User: What chemical problem does a nanobody face on this YciI family protein from Pseudonocardiaceae?

Advisor: The site spans helix, strand and loop, with charged side chains beside greasy ones. A binder has to cover the nonpolar patches while giving a partner to each polar group it takes away from water.

User: The target sequence is: MIVLELAFTDAPERLAARPAHRQRLAELHADGRLVMAGPWSDDSGALLIFRTDRAGLDEIMATDPYYSTPGVTIAALREWQPIIE

The starting nanobody is: EVQLLESGGGLVQPGGSLRLSCAASGRNVSFYPMAWFRQAPGKERELVSEIDYNGYTKYADSVKGRFTISRDNSKNTLYLQMNSLKPEDTAVYYCNAADLWNGKIYNYWGQGTLVTVSS

Computed backbone of the complex, before any changes:
């Protein structure tokens, strides 16, 4: 699995892009590529857990303009092997 | 692996223009911070320009207003438009991509393309 962490700053473009992004996350969740996702409780960033390889995640990110939107920074991108699911 | 291949270098007169390209392969680099560096003979490699995945750009003071960095994610390619070229811009230009992966930064470099600005 791959863990993606995002960090947010104030930008109106981020909030404008969020509804379309959340719709894409719902589609990825429905097809099993996204395990779970959500913002930190203070909205300072988000955590996303993907059931893909790196190439699959690169394609997902390239097709969603949210990740290149002002106010969105990639804080971490890491492989993860859960022992409890 | 990310592989970077620069092109577009050559001989040009002072005041002329060149456009450098850096084609990335092996991975989609849309979310890699990318940069152009240059190295003139007898000098250390220096940062020329950088672009992040949010579209924010930075330029060395010596090239501000003359050079423009851009990227075309549909072609997995980075560009440097160089206008009003001067003899001091003569150098080998290198493409750089930085991948943050598993808590480490992996820097990828091209082989370079030579730009010569001479009368």

How are replacements judged?

Advisor: Each verdict rests on how the interface rates in a predicted structure, so structures and outcomes alike are computed, not measured. Every mutant is made from the running best and compared with it. Numbering is sequential along each chain, not by an antibody scheme.

User: Would F31H in CDR1, with W101V in CDR3, make binding worse or better?

Advisor: Worse, by prediction. One ring becomes more polar and another gives way to a small branched group. Neither the start nor this mutant settles into a reliable pose, so contacts cannot explain the drop.

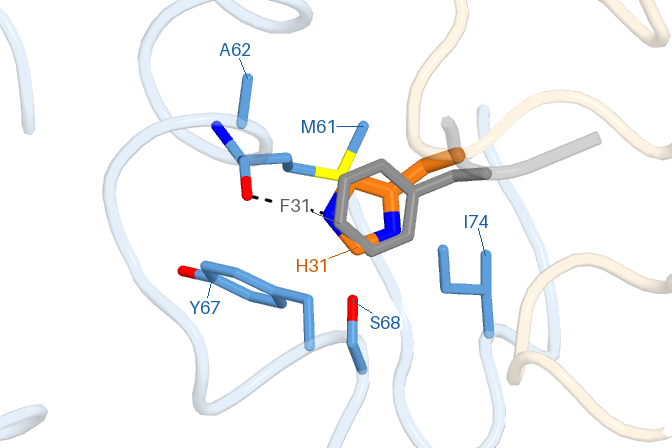
F31H near target Met61, Tyr67 and Ile74, with the old side chain gray, the new one orange and target residues blue. The close-ups each come from a single predicted structure, whose polar contacts are dashed; the description keeps to bonds found in a majority of the models.

User: Up, down or flat: binding after N54I in CDR2?

Advisor: Down, in the model. Isoleucine removes an amide that can donate and accept hydrogen bonds, but the placement stays uncertain, so no lost partner can be named.

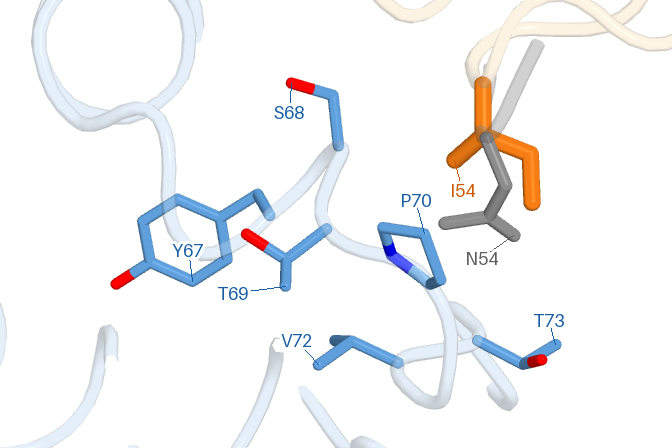
N54I near target Pro70, Val72 and Thr73.

User: Is the mutant with F31Y and Y53F likely to gain or lose affinity?

Advisor: Likely to lose it, as computed. This effectively moves a hydroxyl from CDR2 to CDR1 and keeps both rings. There is still no trustworthy pose to explain the result, and the start remains the running best.

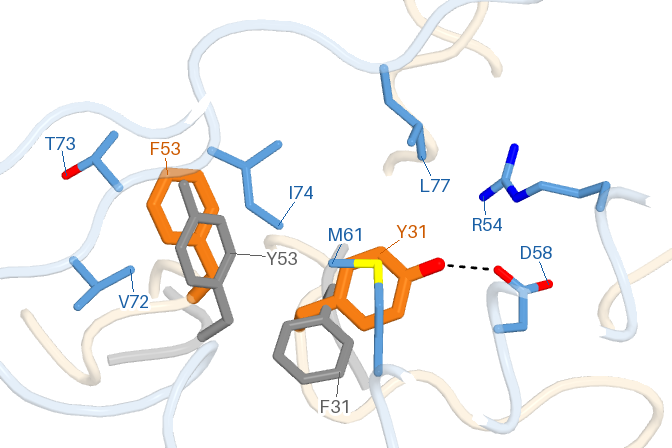
F31Y and Y53F near target Met61, Val72 and Ile74.

User: Summarise the binding consequence of F31I with Y53N.

Advisor: Enhanced binding is predicted, and a well-defined pose appears. Binder Ile31 rests against target Met61 and Ile74, while binder Asn53 hydrogen-bonds to the backbone of target Tyr67 and Val72. A compact hydrophobe and a short amide plausibly fit where two rings did not, though this comparison cannot divide the credit. Both carry forward in the new running best.

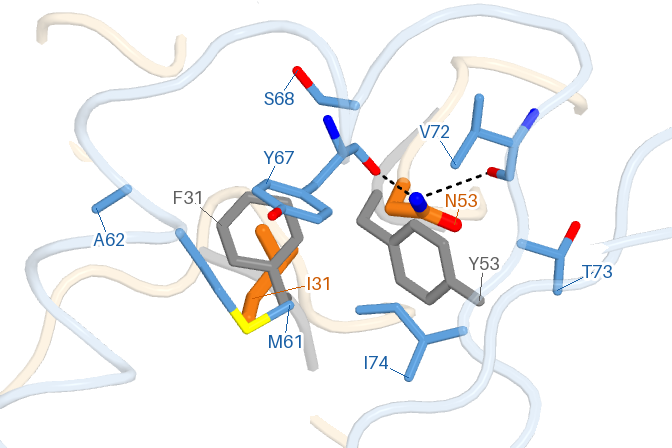
F31I and Y53N near target Met61, Tyr67, Val72 and Ile74.

User: Briefly, what is the expected effect of W101T?

Advisor: It is expected to diminish binding greatly. Binder Trp101 lies against target Ile2, Arg54, Leu77, Arg78 and Glu79, and with threonine the pose becomes uncertain. The broad indole can cover both hydrophobic side chains and the carbon stems of charged ones, a surface threonine is probably too small to span.

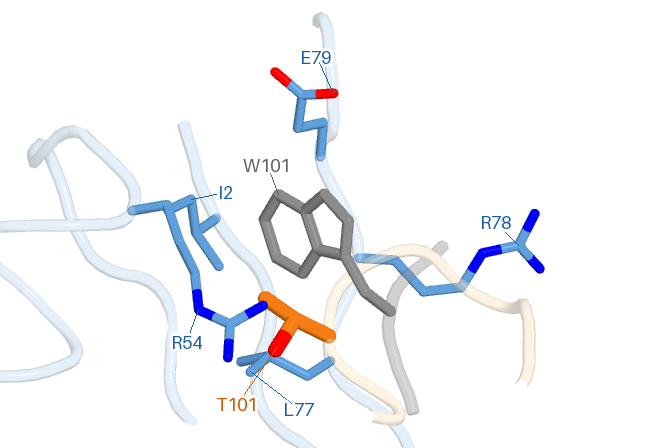
W101T laid onto the earlier design's pose, near target Ile2, Arg54 and Leu77.

User: Would R27L together with N53F leave binding worse or better?

Advisor: Far worse, by prediction, with no dependable pose. In CDR1, Arg27 forms a salt bridge with target Asp58, despite sitting near the like charge of target Arg54. Leucine cannot keep that bridge, and phenylalanine cannot supply the side-chain hydrogen bonding of binder Asn53. Either loss could contribute.

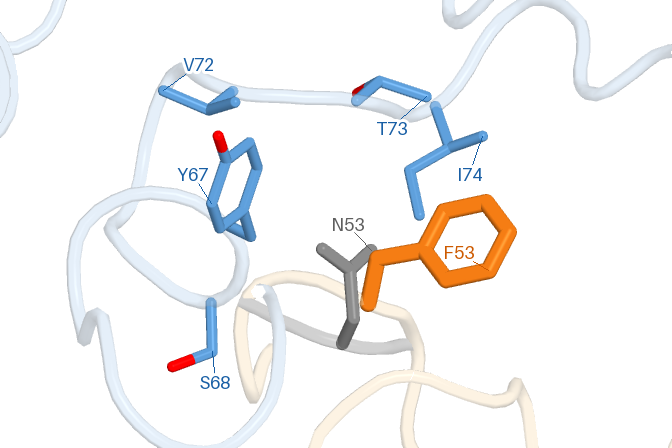
N53F near target Tyr67, Val72 and Ile74.

User: Does binding go up, go down or stay flat with W101E?

Advisor: Sharply down, in the model, and the docking becomes unreliable. Glutamate might seem suited to target Arg54 and Arg78, but it gives up the ring's cover of Ile2 and Leu77 and brings a like charge toward Glu79. As with threonine, lost packing is the likely cause.

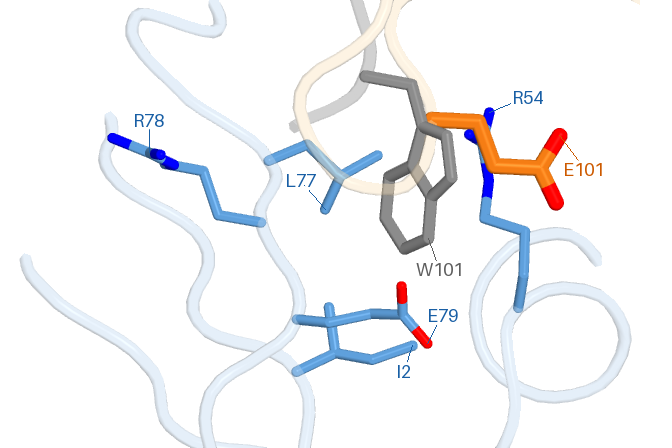
W101E laid onto the earlier design's pose, near target Arg54, Arg78 and Glu79.

User: Should N53F with W101V gain or lose affinity?

Advisor: It is predicted to lose a great deal, along with its defined pose. Valine is nonpolar but much smaller than the tryptophan it replaces, and the amide that binds the target backbone goes too. Valine's own share cannot be separated out.

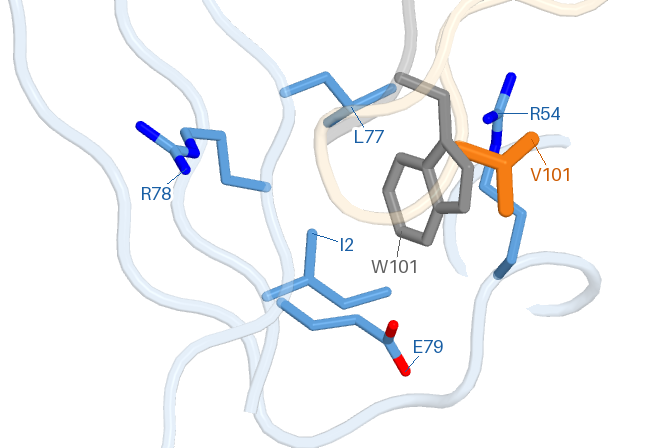
W101V laid onto the earlier design's pose, near target Ile2, Leu77 and Arg78.

User: Sum up what R27P with N102S does to binding.

Advisor: Greatly reduced binding is predicted, without a clear pose. In CDR3, Asn102 pairs backbone to backbone with target Leu77, hydrogen-bonds to both the backbone and side chain of Glu79, and packs against that glutamate. Serine may be too short for this network, while proline removes the bridge to target Asp58 and restricts CDR1. Either could be responsible.

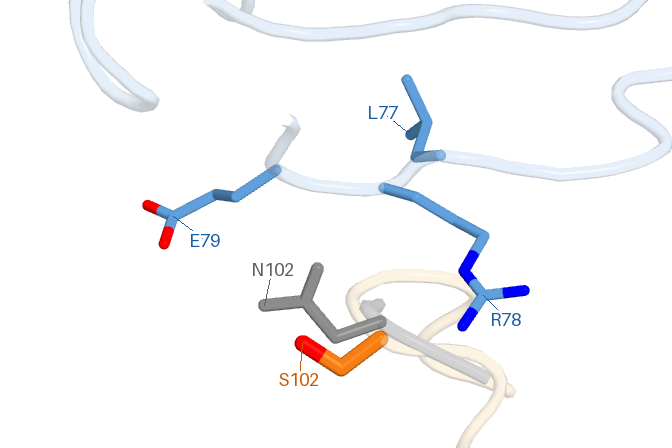
N102S near target Leu77, Arg78 and Glu79.

User: What is expected of N53F alone?

Advisor: It is expected to diminish binding, and again the pose is unresolved. This isolates binder Asn53, since Ile31 cannot hold the arrangement without it. Its hydrogen bonds to the backbone of target Tyr67 and Val72 probably matter, and a bulky ring with no polar group is a poor substitute.

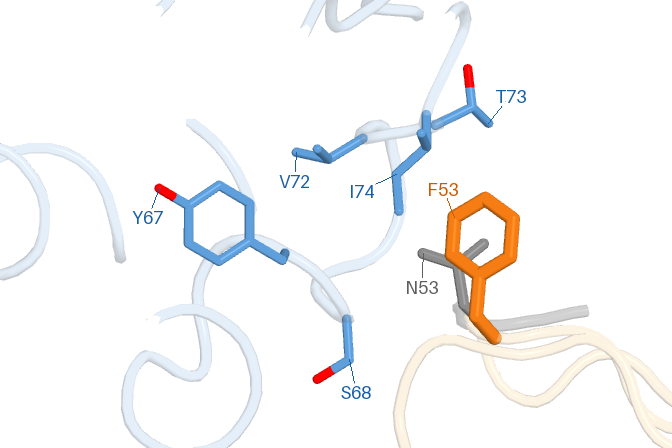
N53F near target Tyr67, Ser68 and Val72.

User: Would Y32M in CDR1 make this a worse binder or a better one?

Advisor: Far better, by prediction. Both tyrosine and methionine only graze target Arg54, so direct contact does not explain it. Elsewhere, binder Asn53 gains packing on target Ile74, and binder Asn54 shifts from Pro70 to Val72 and gains a hydrogen bond to Thr73, while Trp101 loses its contact with target Arg78. A flexible side chain may let CDR2 seat more closely. Met32 joins the running best.

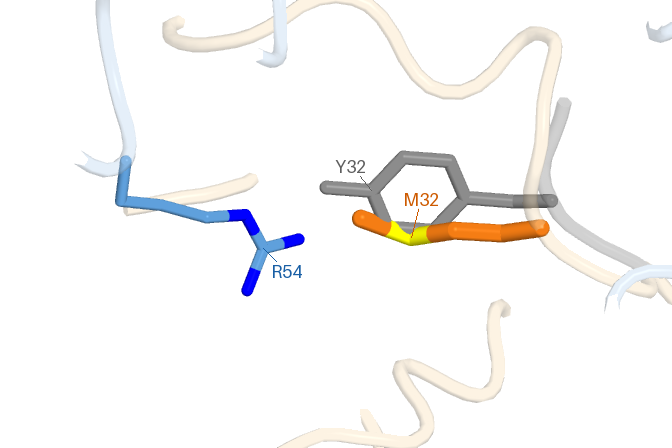
Y32M beside target Arg54.

User: Up, down or flat for D52Y with N53K?

Advisor: Steeply down, as computed, with no reliable pose. Binder Asp52 only brushes target Thr73, but tyrosine adds considerable bulk there. Lysine replaces the short amide that binds the target backbone and rests on Ile74. Crowding in CDR2 is plausible, though neither replacement can be singled out.

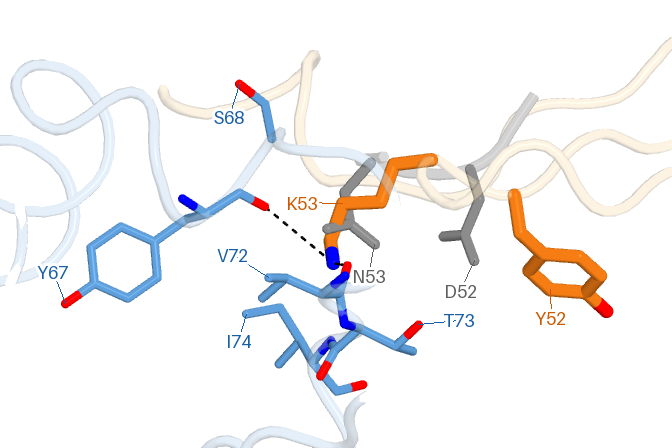
N53K and D52Y near target Tyr67, Val72 and Thr73.

User: Is a gain or a loss of affinity likely from N54S with G103P?

Advisor: A large loss is predicted. Binder Asn54 packs on target Val72 and hydrogen-bonds to its backbone and to Thr73, whereas serine only skims the stretch from Ser68 to Thr73. Binder Gly103 grazes target Arg78, while proline makes no lasting contact and may strain CDR3.

The interface also shifts. Binder Ile31 reaches target Tyr67 and Trp101 reaches Leu57 and Asp58, but framework Asn73 loses its hydrogen bond to target Ser68. The new contacts apparently do not compensate.

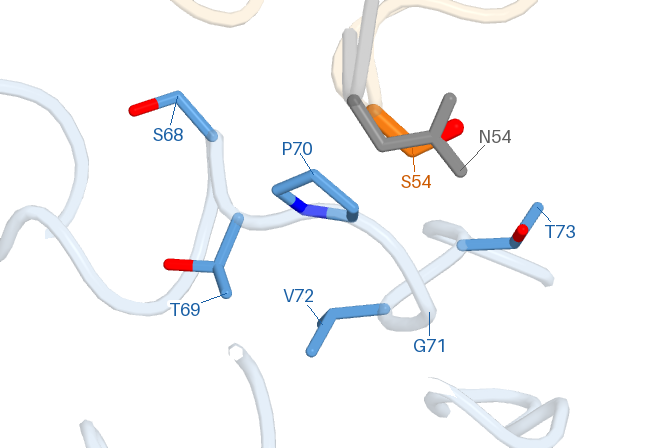
N54S near target Pro70, Val72 and Thr73.

User: Summarise the consequence of N102Y.

Advisor: Much reduced binding is predicted, and the pose is no longer dependable. This replacement stands alone, so it shows that position 102 matters. Tyrosine keeps the main-chain atoms that pair with target Leu77, but its ring probably cannot fit where the amide engages Glu79.

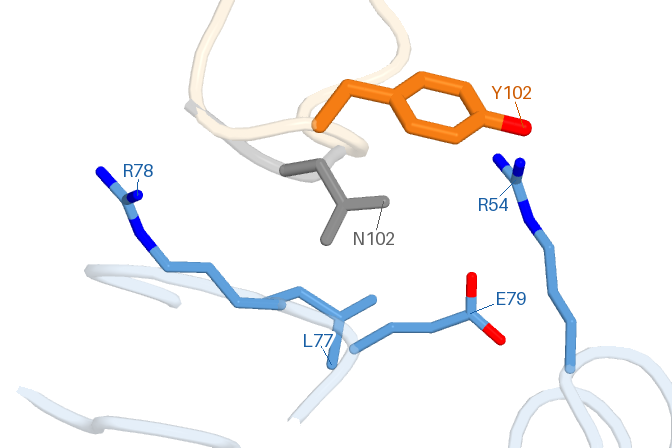
N102Y near target Leu77, Arg78 and Glu79.

User: In short, what effect is expected from I31F with N54Q?

Advisor: They are expected to diminish binding greatly, although the contacts look similar. Binder Phe31 still meets target Met61. Binder Gln54 keeps target Val72 packing and the Thr73 bond, but its backbone partner moves from Val72 to Gly71. Binder Trp101 regains target Arg78, while Asn53 loses Ile74, Asn73 loses Ser68, and Arg27 stops packing on Asp58. The larger side chains may nudge the loops out of register, with the blame undivided.

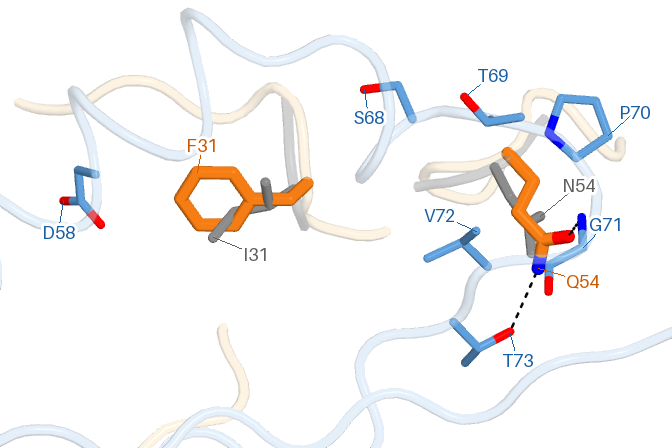
N54Q and I31F near target Asp58, Gly71, Val72 and Thr73.

User: Would L100K in CDR3 worsen or improve binding?

Advisor: The prediction is that it improves. Leucine lightly touches target Ile74 through Leu77, and lysine brushes only Leu77. Neighbouring Trp101 regains packing on target Arg78, while binder Arg27 loses packing on Asp58 but keeps the salt bridge. Lysine may suit a position with so little to bury, though the contacts explain the gain only weakly. This becomes the running best.

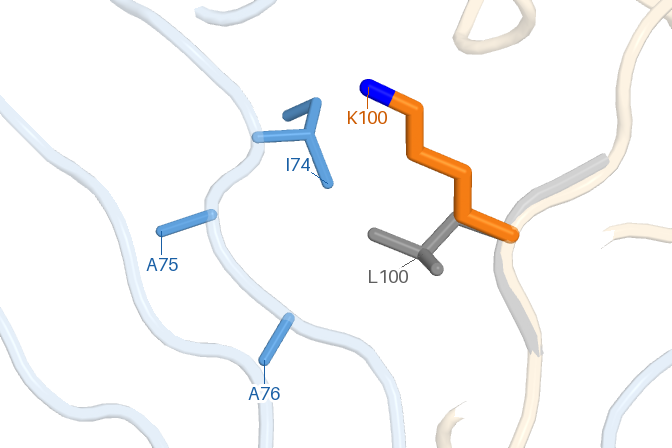
L100K near target Ile74, Ala75 and Ala76.

User: Is binding up, down or flat after R27E with N53K?

Advisor: Far down, in the model. Binder Glu27 packs on target Asp58 and Ala62, but the salt bridge becomes a meeting of like charges. Binder Lys53 lies against target Ser68 and bonds to the backbone of Thr69 and Val72, giving up Tyr67 and Ile74.

Binder Asn28 gains bonds to the target backbone, but Ile31 slides from Met61 to Ser68, Asn54 loses its Val72 bond, and Asn73 loses Ser68. Charge repulsion and a displaced CDR2 could both contribute.

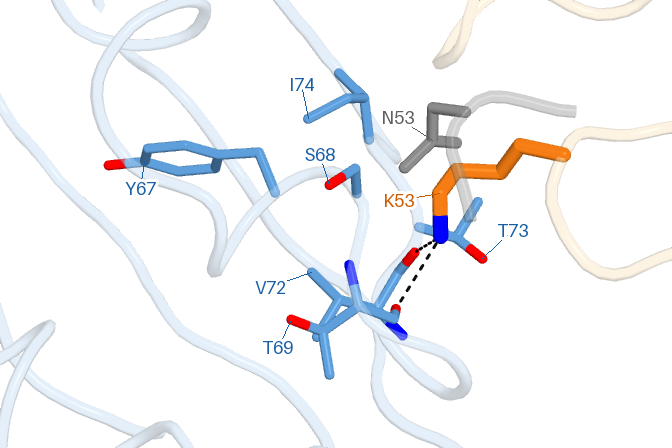
N53K near target Ser68, Thr69 and Val72.

User: Which design is best overall?

Advisor: The one carrying F31I, Y32M, Y53N and L100K, which has a confidently modelled interface and is predicted to bind far better than the start.

Its sequence is: EVQLLESGGGLVQPGGSLRLSCAASGRNVSIMPMAWFRQAPGKERELVSEIDNNGYTKYADSVKGRFTISRDNSKNTLYLQMNSLKPEDTAVYYCNAADKWNGKIYNYWGQGTLVTVSS

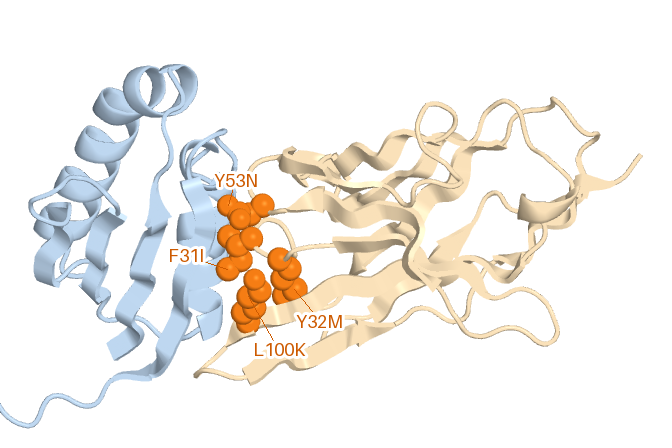
The final complex, with the target pale blue, the binder pale orange and side chains that differ from the start as orange spheres.

User: What does this target want from a binder?

Advisor: In CDR3, the predictions favor a broad aromatic, Trp101, over the target patch around Ile2 and Leu77, and a short amide, Asn102, against Glu79. In CDR2, they favor Asn53 and Asn54 for hydrogen bonding along the target's Tyr67 to Thr73 stretch. In CDR1, they favor a compact hydrophobe, Ile31, on target Met61 and a positive Arg27 facing Asp58, although positions 27, 31 and 54 were only changed alongside others once a pose existed.

Binder Asp99 adds a salt bridge to target Arg54, Asn28 rests on Ala62, and framework Asn73 bonds to Ser68, all without direct testing. At the margins, methionine is favored over tyrosine at 32 and lysine over leucine at 100.

The predictions argue against shrinking Trp101 or putting rings at 53 or 102. Less directly, they discourage changing the length of Asn54 or placing a negative charge opposite target Asp58.